Target, a DUF1414 domain-containing protein from Pseudoalteromonadaceae: MPIISKYSNQEVEQIIAELLATLKKNNASAELSLMCLGNAASIIIKDNFPKQTREQIAESFSAALKDAAK
Starting binder, an antibody Fv made of VH and VL: VH: QVQLQQSGPGLVKPSQTLSLTCGISGDSVTSRRATWNWLRQSPSRGLEWLGRTGHFLYWTNDYAVSMKSRITINPDTSRNQFSLQLNSVTPEDTAVYYCARDASSSAFKPRHYFSVWGRGTLVTVSS VL: QSVLTQPPSASGTPGQRVTISCSGSSSNFGKAEVNWYQQVPGKPPKLLIYYNDKRASGVSDRFSGSKSGTSASLAISGLQSEDEADYYCEAFDFNIGAVVFGGGTKLTVL

The predicted pose of the binder on its target:
Amino acid sequence: MPIISKYSNQEVEQIIAELLATLKKNNASAELSLMCLGNAASIIIKDNFPKQTREQIAESFSAALKDAAK
Amino acid sequence: QVQLQQSGPGLVKPSQTLSLTCGISGDSVTSRRATWNWLRQSPSRGLEWLGRTGHFLYWTNDYAVSMKSRITINPDTSRNQFSLQLNSVTPEDTAVYYCARDASSSAFKPRHYFSVWGRGTLVTVSS
Amino acid sequence: QSVLTQPPSASGTPGQRVTISCSGSSSNFGKAEVNWYQQVPGKPPKLLIYYNDKRASGVSDRFSGSKSGTSASLAISGLQSEDEADYYCEAFDFNIGAVVFGGGTKLTVL
Repeated sequence: MPIISKYSNQEVEQIIAELLATLKKNNASAELSLMCLGNAASIIIKDNFPKQTREQIAESFSAALKDAAK
Repeated sequence: QVQLQQSGPGLVKPSQTLSLTCGISGDSVTSRRATWNWLRQSPSRGLEWLGRTGHFLYWTNDYAVSMKSRITINPDTSRNQFSLQLNSVTPEDTAVYYCARDASSSAFKPRHYFSVWGRGTLVTVSS
Repeated sequence: QSVLTQPPSASGTPGQRVTISCSGSSSNFGKAEVNWYQQVPGKPPKLLIYYNDKRASGVSDRFSGSKSGTSASLAISGLQSEDEADYYCEAFDFNIGAVVFGGGTKLTVL
């Protein structure tokens, strides 16, 4: 079973900063940024979860995103 | 206000199973912003983290390596609580047991500090 | 088996500044944020400082935290009699995948 978190806030914030810097370097609008991040998230789900569980995982991720964006 | 209410017996015989329950008010055990933890404290061993359960993409459990062969932590969504079962106890398991909430402002932020604690339950393991 | 090291006791007189250290191996602190808790006898621990230097809601600005390399510090300025308590540091140990605590420091206000 994967652990919910093995990472410090500092490590997570550093990776987030690098991701956002990449989008800024490419002058990505909010729309393009979300398109790229959504596609990357879908690729990660497809590569790491069995086909039959992907809908549940995507639903859980979407619920978490909706909560975080409030 | 999030509050934690602990219950369970204070005396357990050696080789038996220690069982405790932690009720949650002001939050849901299914919250993606929190993990639900058990800890214990004794004069000889100090404060020890035992493990946690949490719901991000799915339910997961993390247990201290020293405890993982004997410990189970389960959420109970219908009663909005979570439990501790510690098998095969010995007198070394005598301690005050705490439940604690580890939470952040977002489901996507790491949760690394215990802002809400139960009052503690003294469990004595003795024959 | 990674244990954070704290002095077992500390003391000061009212109005003084007292510091309590917390140290670990570089593997314990290389990536970790340190949290600090106050415990009055008979009560559960109470969060004081999280993420090295951030004060929890409702905590006096007399409490401050810092971290450098393999060492962290809790400072209490303007010491008061109600600060007499046990103080614990805590961090996640990435080598063993677990939360670890220091042994605690008993602060006496003289």

Residues are numbered sequentially along each chain, not by an antibody scheme. Every structure and every binding outcome below is a model's prediction, not a laboratory result.

The site combines the target's N-terminal stretch with a helix near its C-terminus. In the starting pose, VH does most of the work. Phe108 lies against target Phe61, Ala64, Leu65 and Ala68, while Leu57 covers Ile57, Ser60 and Phe61. Arg33 forms a salt bridge with Asp67, and Pro110 rests on Asn9 and Val12. VL adds Phe94 against Lys6, Tyr7 and Ser8. The surface is largely apolar, with a few polar and charged points. Each mutant is built on the best design so far, called the baseline.

## Mutant 1: VH Arg32Gln

The binder bearing VH Arg32Gln is predicted to engage the target more tightly than the baseline does, so the swap is carried forward. Arg32, in CDR-H1, packs against target Ala64. Gln32 instead contacts Ser60, and its side chain hydrogen-bonds to that residue's backbone. The pose shifts, costing Arg33 its hydrogen bond to the Asp67 backbone and Leu57 its backbone hydrogen bond to Ser60. A neutral, polar side chain probably suits Ser60 better than a charged one suits Ala64.

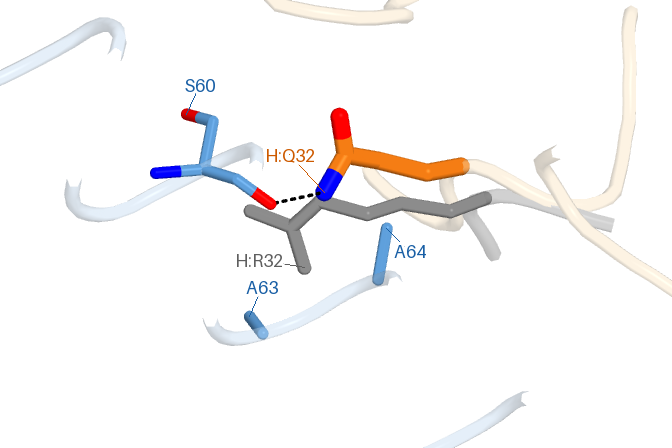
VH Arg32Gln near target Ser60, Ala63 and Ala64, with the old side chain in gray, the new one in orange and the target in blue. The close-ups each come from a single predicted structure, whose polar contacts are dashed; only those that persist from model to model count as bonds in the text.

## Mutant 2: VH Asp102Ile

Against the baseline, the VH Asp102Ile variant roughly ties on predicted affinity, and the baseline stays. Position 102 is in CDR-H3 but has no steady target contact with either residue. The one recorded change is elsewhere: VH Pro110 no longer packs on target Tyr7. With the side chain away from the interface, trading charge for an apolar group probably matters little.

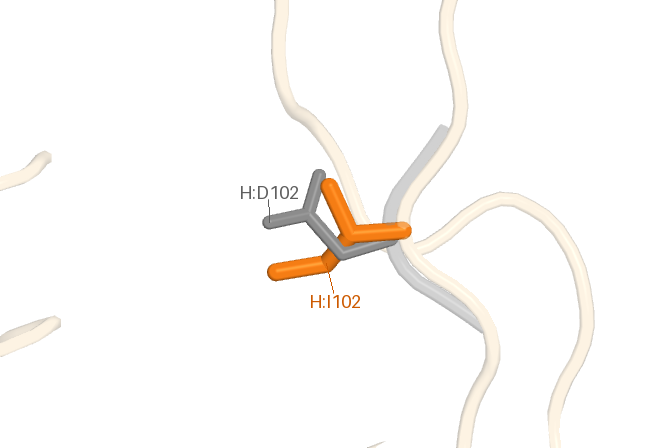
VH Asp102Ile, with no target residue close enough to be drawn.

## Mutant 3: VH Ala34Ser/Pro110Ile with VL Phe92Trp

Together, VH Ala34Ser/Pro110Ile and VL Phe92Trp are predicted to render the binder more potent than the baseline, and all three swaps are kept. VH position 34, in CDR-H1, has no steady contact before or after. In CDR-H3, Pro110 packs on target Tyr7, Asn9 and Val12; Ile110 gives up Tyr7 and reaches Ile4. In CDR-L3, Phe92 sits on Lys6, whereas Trp92 packs on Ser5 and its side chain hydrogen-bonds to the Ser5 backbone. The pose also brings VH Arg52 onto Ile4, Thr60 onto Pro2 and Asp62 into a hydrogen bond with Ser5. Apolar Ile110 probably fits well beside Ile4 and Val12, but the gain can't be assigned to any one swap.

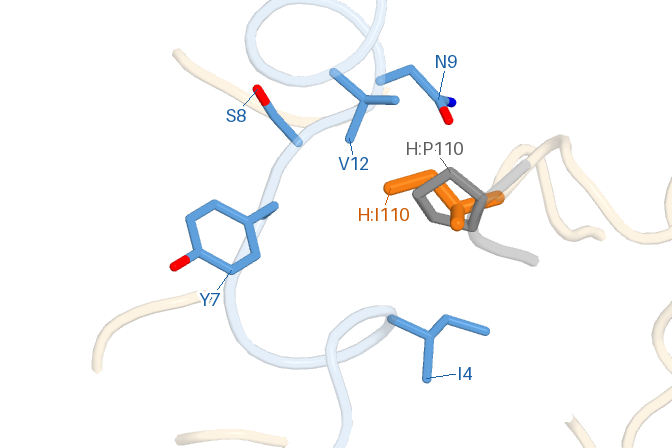
VH Pro110Ile near target Ile4, Tyr7, Ser8, Asn9 and Val12.

## Mutant 4: VH Arg111Lys

The model annotates VH Arg111Lys as roughly affinity-preserving, so the baseline is unchanged. Arg111, in CDR-H3, only grazes target Asn9; Lys111 grazes Asn9 and Ile4. Both side chains are long and positively charged, which probably explains why so little changes.

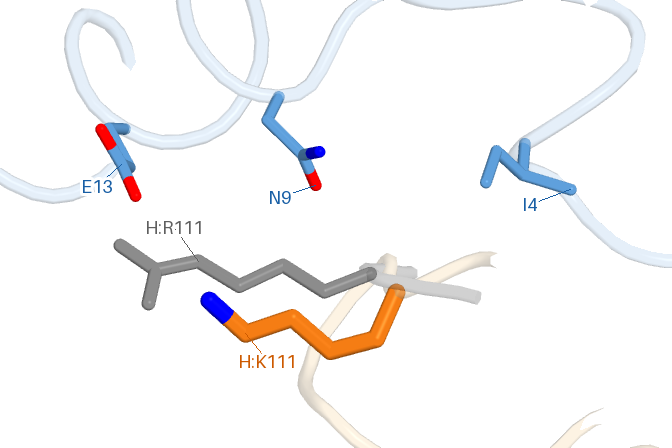
VH Arg111Lys near target Ile4, Asn9 and Glu13.

## Mutant 5: VH Phe56Tyr

If VH Phe56Tyr is introduced, binding is predicted to weaken, and the swap is dropped. Phe56 and Tyr56, in CDR-H2, both make only a light contact with target Ile3. VH Leu57 even gains a backbone hydrogen bond to Ser60, so the contacts don't account for the loss. Tyrosine's added polarity near an apolar isoleucine may contribute.

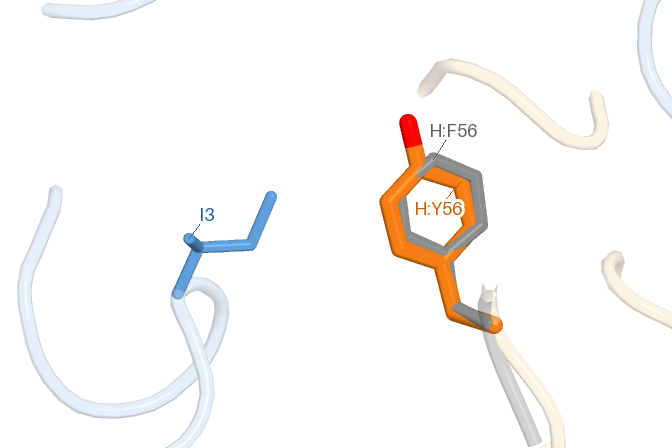
VH Phe56Tyr near target Ile3.

## Mutant 6: VH Ala107Tyr/Arg111His with VL Trp92Tyr

For binding to the target, VH Ala107Tyr/Arg111His with VL Trp92Tyr is predicted to be strongly detrimental, and the baseline stands. There, VH Ala107 packs on target Ala64, Arg111 lightly touches Asn9, and VL Trp92 packs on Ser5 and hydrogen-bonds to its backbone. The mutant's pose is too uncertain to say what replaces these contacts. One possibility is that tyrosine is too large for the space Ala107 occupies beside Ala64, though the three swaps can't be separated.

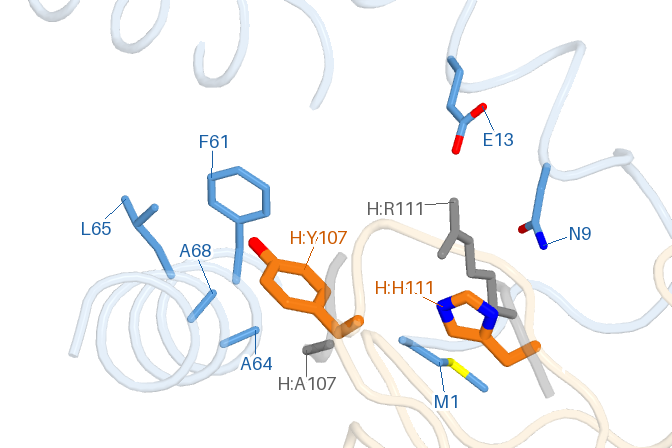
VH Ala107Tyr and Arg111His near target Met1, Asn9, Glu13, Phe61, Ala64, Leu65 and Ala68.

## Mutant 7: VH Arg33Lys/Ala107Leu/Ile110Arg

The binder bearing VH Arg33Lys/Ala107Leu/Ile110Arg is predicted to engage the target far less tightly than the baseline does, and none of the swaps is kept. In the baseline, Arg33 forms a salt bridge with target Asp67, Ala107 packs on Ala64, and Ile110 covers Ile4, Asn9 and Val12. No reliable pose emerges for the mutant, so the new contacts are unknown. Placing a charged arginine where Ile110 meets Ile4 and Val12 is a plausible problem, but not an isolated one.

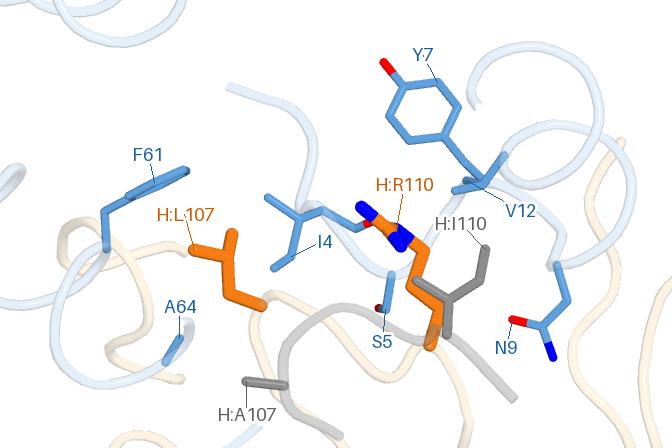
VH Ile110Arg and Ala107Leu near target Ile4, Ser5, Tyr7, Asn9, Val12, Phe61 and Ala64.

## Mutant 8: VH His55Phe/Phe108Leu/Arg111Val

Against the baseline, the VH His55Phe/Phe108Leu/Arg111Val variant wins on predicted affinity and becomes the new baseline. In CDR-H2, His55 only brushes target Ser60, while Phe55 packs on it. In CDR-H3, Leu108 gives up Phe61 but keeps Ala64, Leu65 and Ala68, and Val111 touches Asn9 as lightly as Arg111 did. Nearby, VH Phe56 reaches Met1, Ser106 packs on Ala68, and Ala107 gains a backbone hydrogen bond to Asp67. Arg52 loses its packing on Ile4, and Asp62 its packing on Pro2. The compact, apolar Leu108 probably suits the small alanines, though the three swaps share the credit.

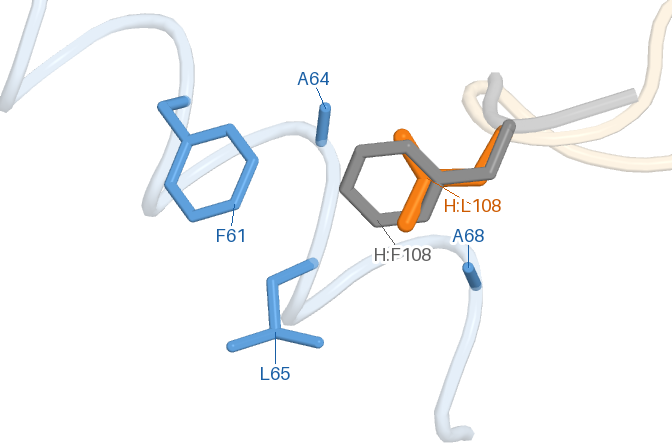
VH Phe108Leu near target Phe61, Ala64, Leu65 and Ala68.

## Mutant 9: VH Leu108Tyr

VH Leu108Tyr is predicted to render the binder less potent than the baseline, so Leu108 stays. Tyr108 keeps only target Ala68, losing Ala64 and Leu65. Also gone are VH Arg52's hydrogen bond to Ser5, Ser106's packing on Ala68 and Ala107's backbone hydrogen bond to Asp67. Tyrosine probably brings unwelcome polarity to an apolar patch.

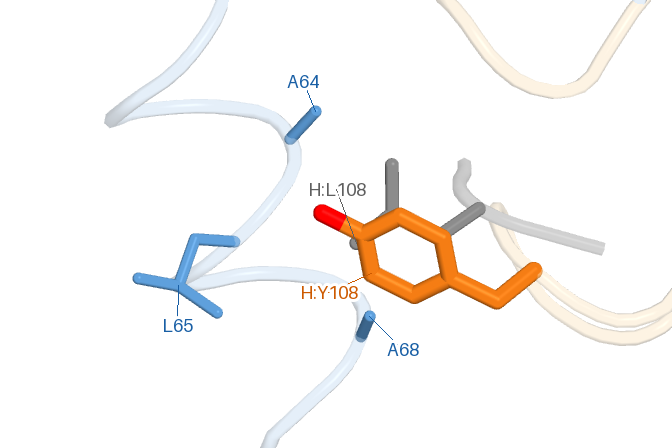
VH Leu108Tyr near target Ala64, Leu65 and Ala68.

## Mutant 10: VH Ser34Phe/Leu57Ile/Ser106Tyr

The model annotates VH Ser34Phe/Leu57Ile/Ser106Tyr as strongly affinity-lowering, and the baseline holds. Ser34 has no steady target contact there, Leu57 packs on target Ser60 and Phe61, and Ser106 sits on Ala68. The mutant's own contacts can't be read with confidence. Two small serines become bulky aromatics, which may crowd the binder, but the effect of each swap is unresolved.

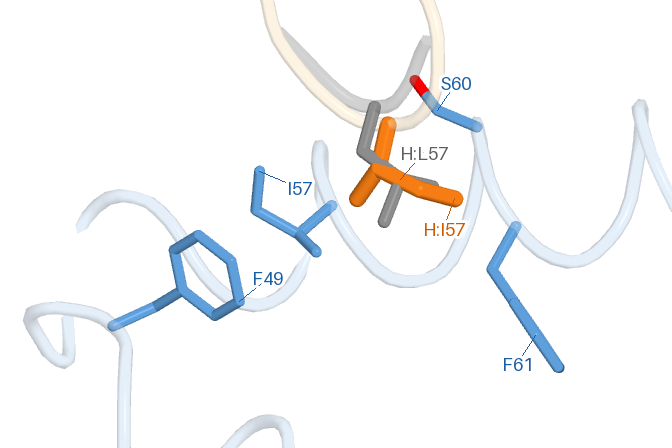
VH Leu57Ile near target Phe49, Ile57, Ser60 and Phe61.

## Mutant 11: VH Phe56Leu/Val111Thr with VL Phe94Tyr

If VH Phe56Leu/Val111Thr and VL Phe94Tyr are introduced together, binding is predicted to weaken greatly, and the baseline remains. VH residue 56 moves from target Met1 to Ile3, and residue 111 trades a light touch on Asn9 for one on Met1. VL Tyr94 loses Ser5 but keeps Lys6, Tyr7 and Ser8, and its side chain hydrogen-bonds to the Tyr7 backbone. VH Gln32 shifts its packing from Ser60 to Ala64. Several contacts are gained, so the contacts don't explain so large a loss.

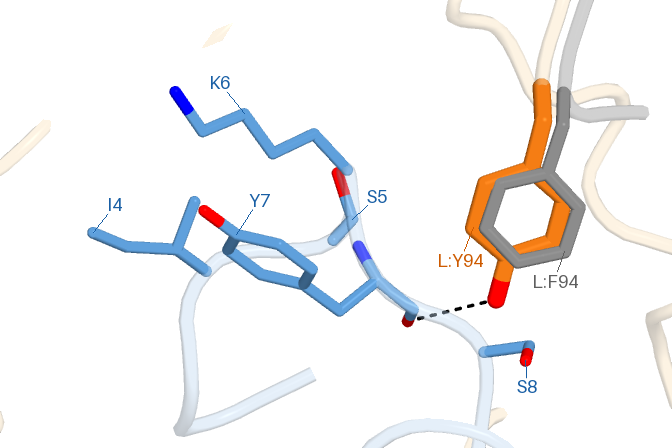
VL Phe94Tyr near target Ile4, Ser5, Lys6, Tyr7 and Ser8.

## Mutant 12: VH Arg33Tyr/Thr60Lys with VL Glu33Lys

For binding to the target, VH Arg33Tyr/Thr60Lys with VL Glu33Lys is predicted to be strongly detrimental, and the swaps are rejected. In the baseline, VH Arg33 forms a salt bridge with target Asp67. VH Thr60 packs on Pro2 and its side chain hydrogen-bonds to the Met1 backbone, while VL Glu33 packs on and hydrogen-bonds to Asn9. The mutant's pose is unreliable. Tyrosine can't form a salt bridge with Asp67, a likely cost, but the other swaps may matter as much.

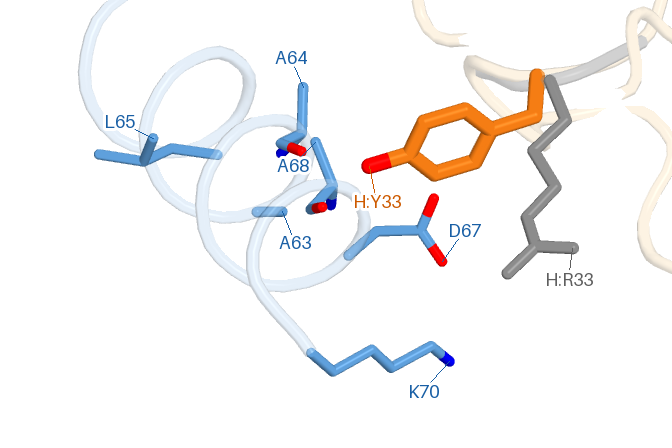
VH Arg33Tyr laid onto the earlier design's pose, near target Ala63, Ala64, Leu65, Asp67, Ala68 and Lys70.

## Mutant 13: VH Phe55Leu/Thr60Ser/Leu108Ile

The binder bearing VH Phe55Leu/Thr60Ser/Leu108Ile is predicted to engage the target far less tightly than the baseline does, so all three positions revert. Leu55 loses target Ser60. Ser60 of VH packs on Met1 but gives up Pro2 and the hydrogen bond to the Met1 backbone. Ile108 has no steady contact, where Leu108 held Ala64, Leu65 and Ala68. Leucine and isoleucine match in size and polarity, so the difference at 108 may lie in shape, if that swap matters at all.

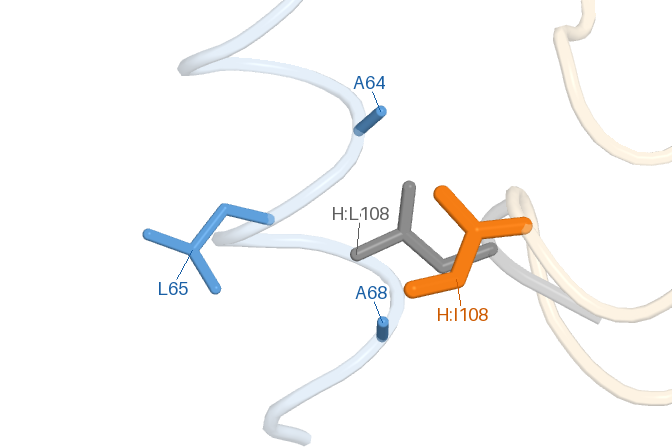
VH Leu108Ile near target Ala64, Leu65 and Ala68.

## Mutant 14: VH Gln32Arg

Against the baseline, the VH Gln32Arg variant loses heavily on predicted affinity, and Gln32 is retained. Arg32 packs on target Ala64 and drops both the contact with Ser60 and the hydrogen bond to its backbone. VH Phe55 also leaves Ser60, and Leu108 leaves Ala64, although Phe56 and Leu57 gain contacts. The arginine's charge probably goes unanswered here, since no acidic partner appears at this position.

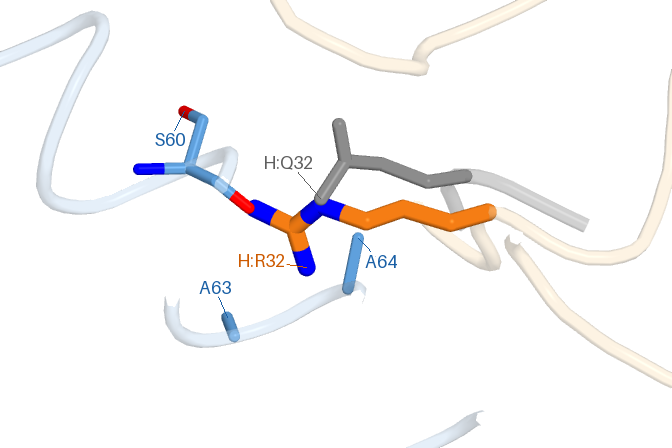
VH Gln32Arg near target Ser60, Ala63 and Ala64.

## Mutant 15: VH Tyr113Trp

VH Tyr113Trp is predicted to render the binder more potent than the baseline, and the swap is carried forward. Residue 113, in CDR-H3, has no steady target contact before or after, so any benefit is presumably indirect. Elsewhere, VH Arg52 packs on target Ile4, Lys109 forms a salt bridge with Glu13, and Ile110 reaches Ser8. In exchange, VH Phe56 leaves Met1 and VL Glu33 loses its hydrogen bond to Asn9.

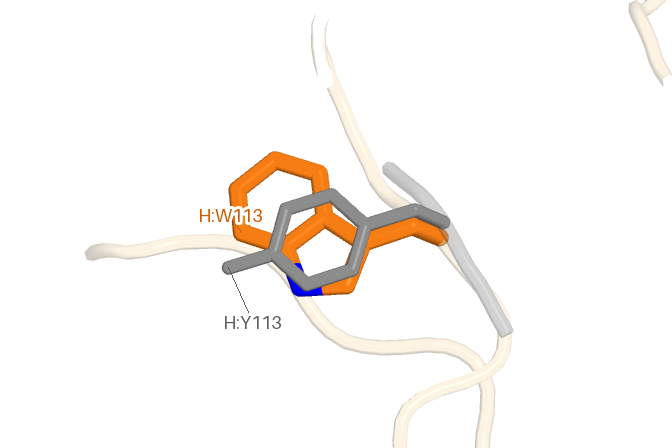
VH Tyr113Trp, with no target residue close enough to be drawn.

## The final design

The Tyr113Trp mutant is the best overall, predicted to bind far better than the start, with moderate confidence in its interface: VH: QVQLQQSGPGLVKPSQTLSLTCGISGDSVTSQRSTWNWLRQSPSRGLEWLGRTGFFLYWTNDYAVSMKSRITINPDTSRNQFSLQLNSVTPEDTAVYYCARDASSSALKIVHWFSVWGRGTLVTVSS VL: QSVLTQPPSASGTPGQRVTISCSGSSSNFGKAEVNWYQQVPGKPPKLLIYYNDKRASGVSDRFSGSKSGTSASLAISGLQSEDEADYYCEAWDFNIGAVVFGGGTKLTVL

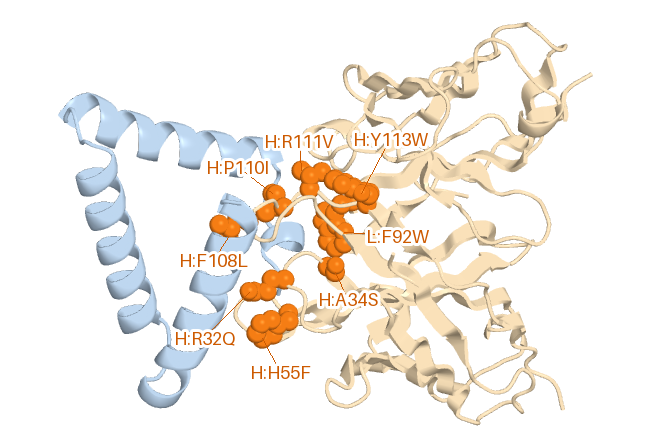
The whole final complex, with the target in pale blue, the binder in pale orange and the side chains that differ from the start as orange spheres.

## What this target wants

The predictions favor an apolar CDR-H3 with a few well-placed polar partners. At VH 108, leucine suits target Ala64, Leu65 and Ala68; tyrosine is worse on its own, and isoleucine appears only in a losing combination. At VH 110, isoleucine fits among Ile4, Asn9 and Val12, while arginine is doubtful, having failed only alongside other swaps.

The clearest lesson is at VH 32, where neutral glutamine facing Ser60 beats arginine in both directions of the swap. Arg33 of VH is worth keeping for its salt bridge with Asp67, though its replacements were tested only in combinations. In CDR-H2, phenylalanine is favored at 55, against Ser60, and at 56, where tyrosine alone is worse. In VL, Trp92 on Ser5 and Phe94 along Ser5 to Ser8 look worth holding, with less certainty.

Not every position needs a contact: VH Trp113 helps without one, and VH 102 tolerates a marked change. What to avoid, on these predictions, is charge at VH 32 and added polarity at VH 108. Bulky side chains at VH 106 and 107, beside the small Ala68 and Ala64, are also a risk, though no mutant isolates them.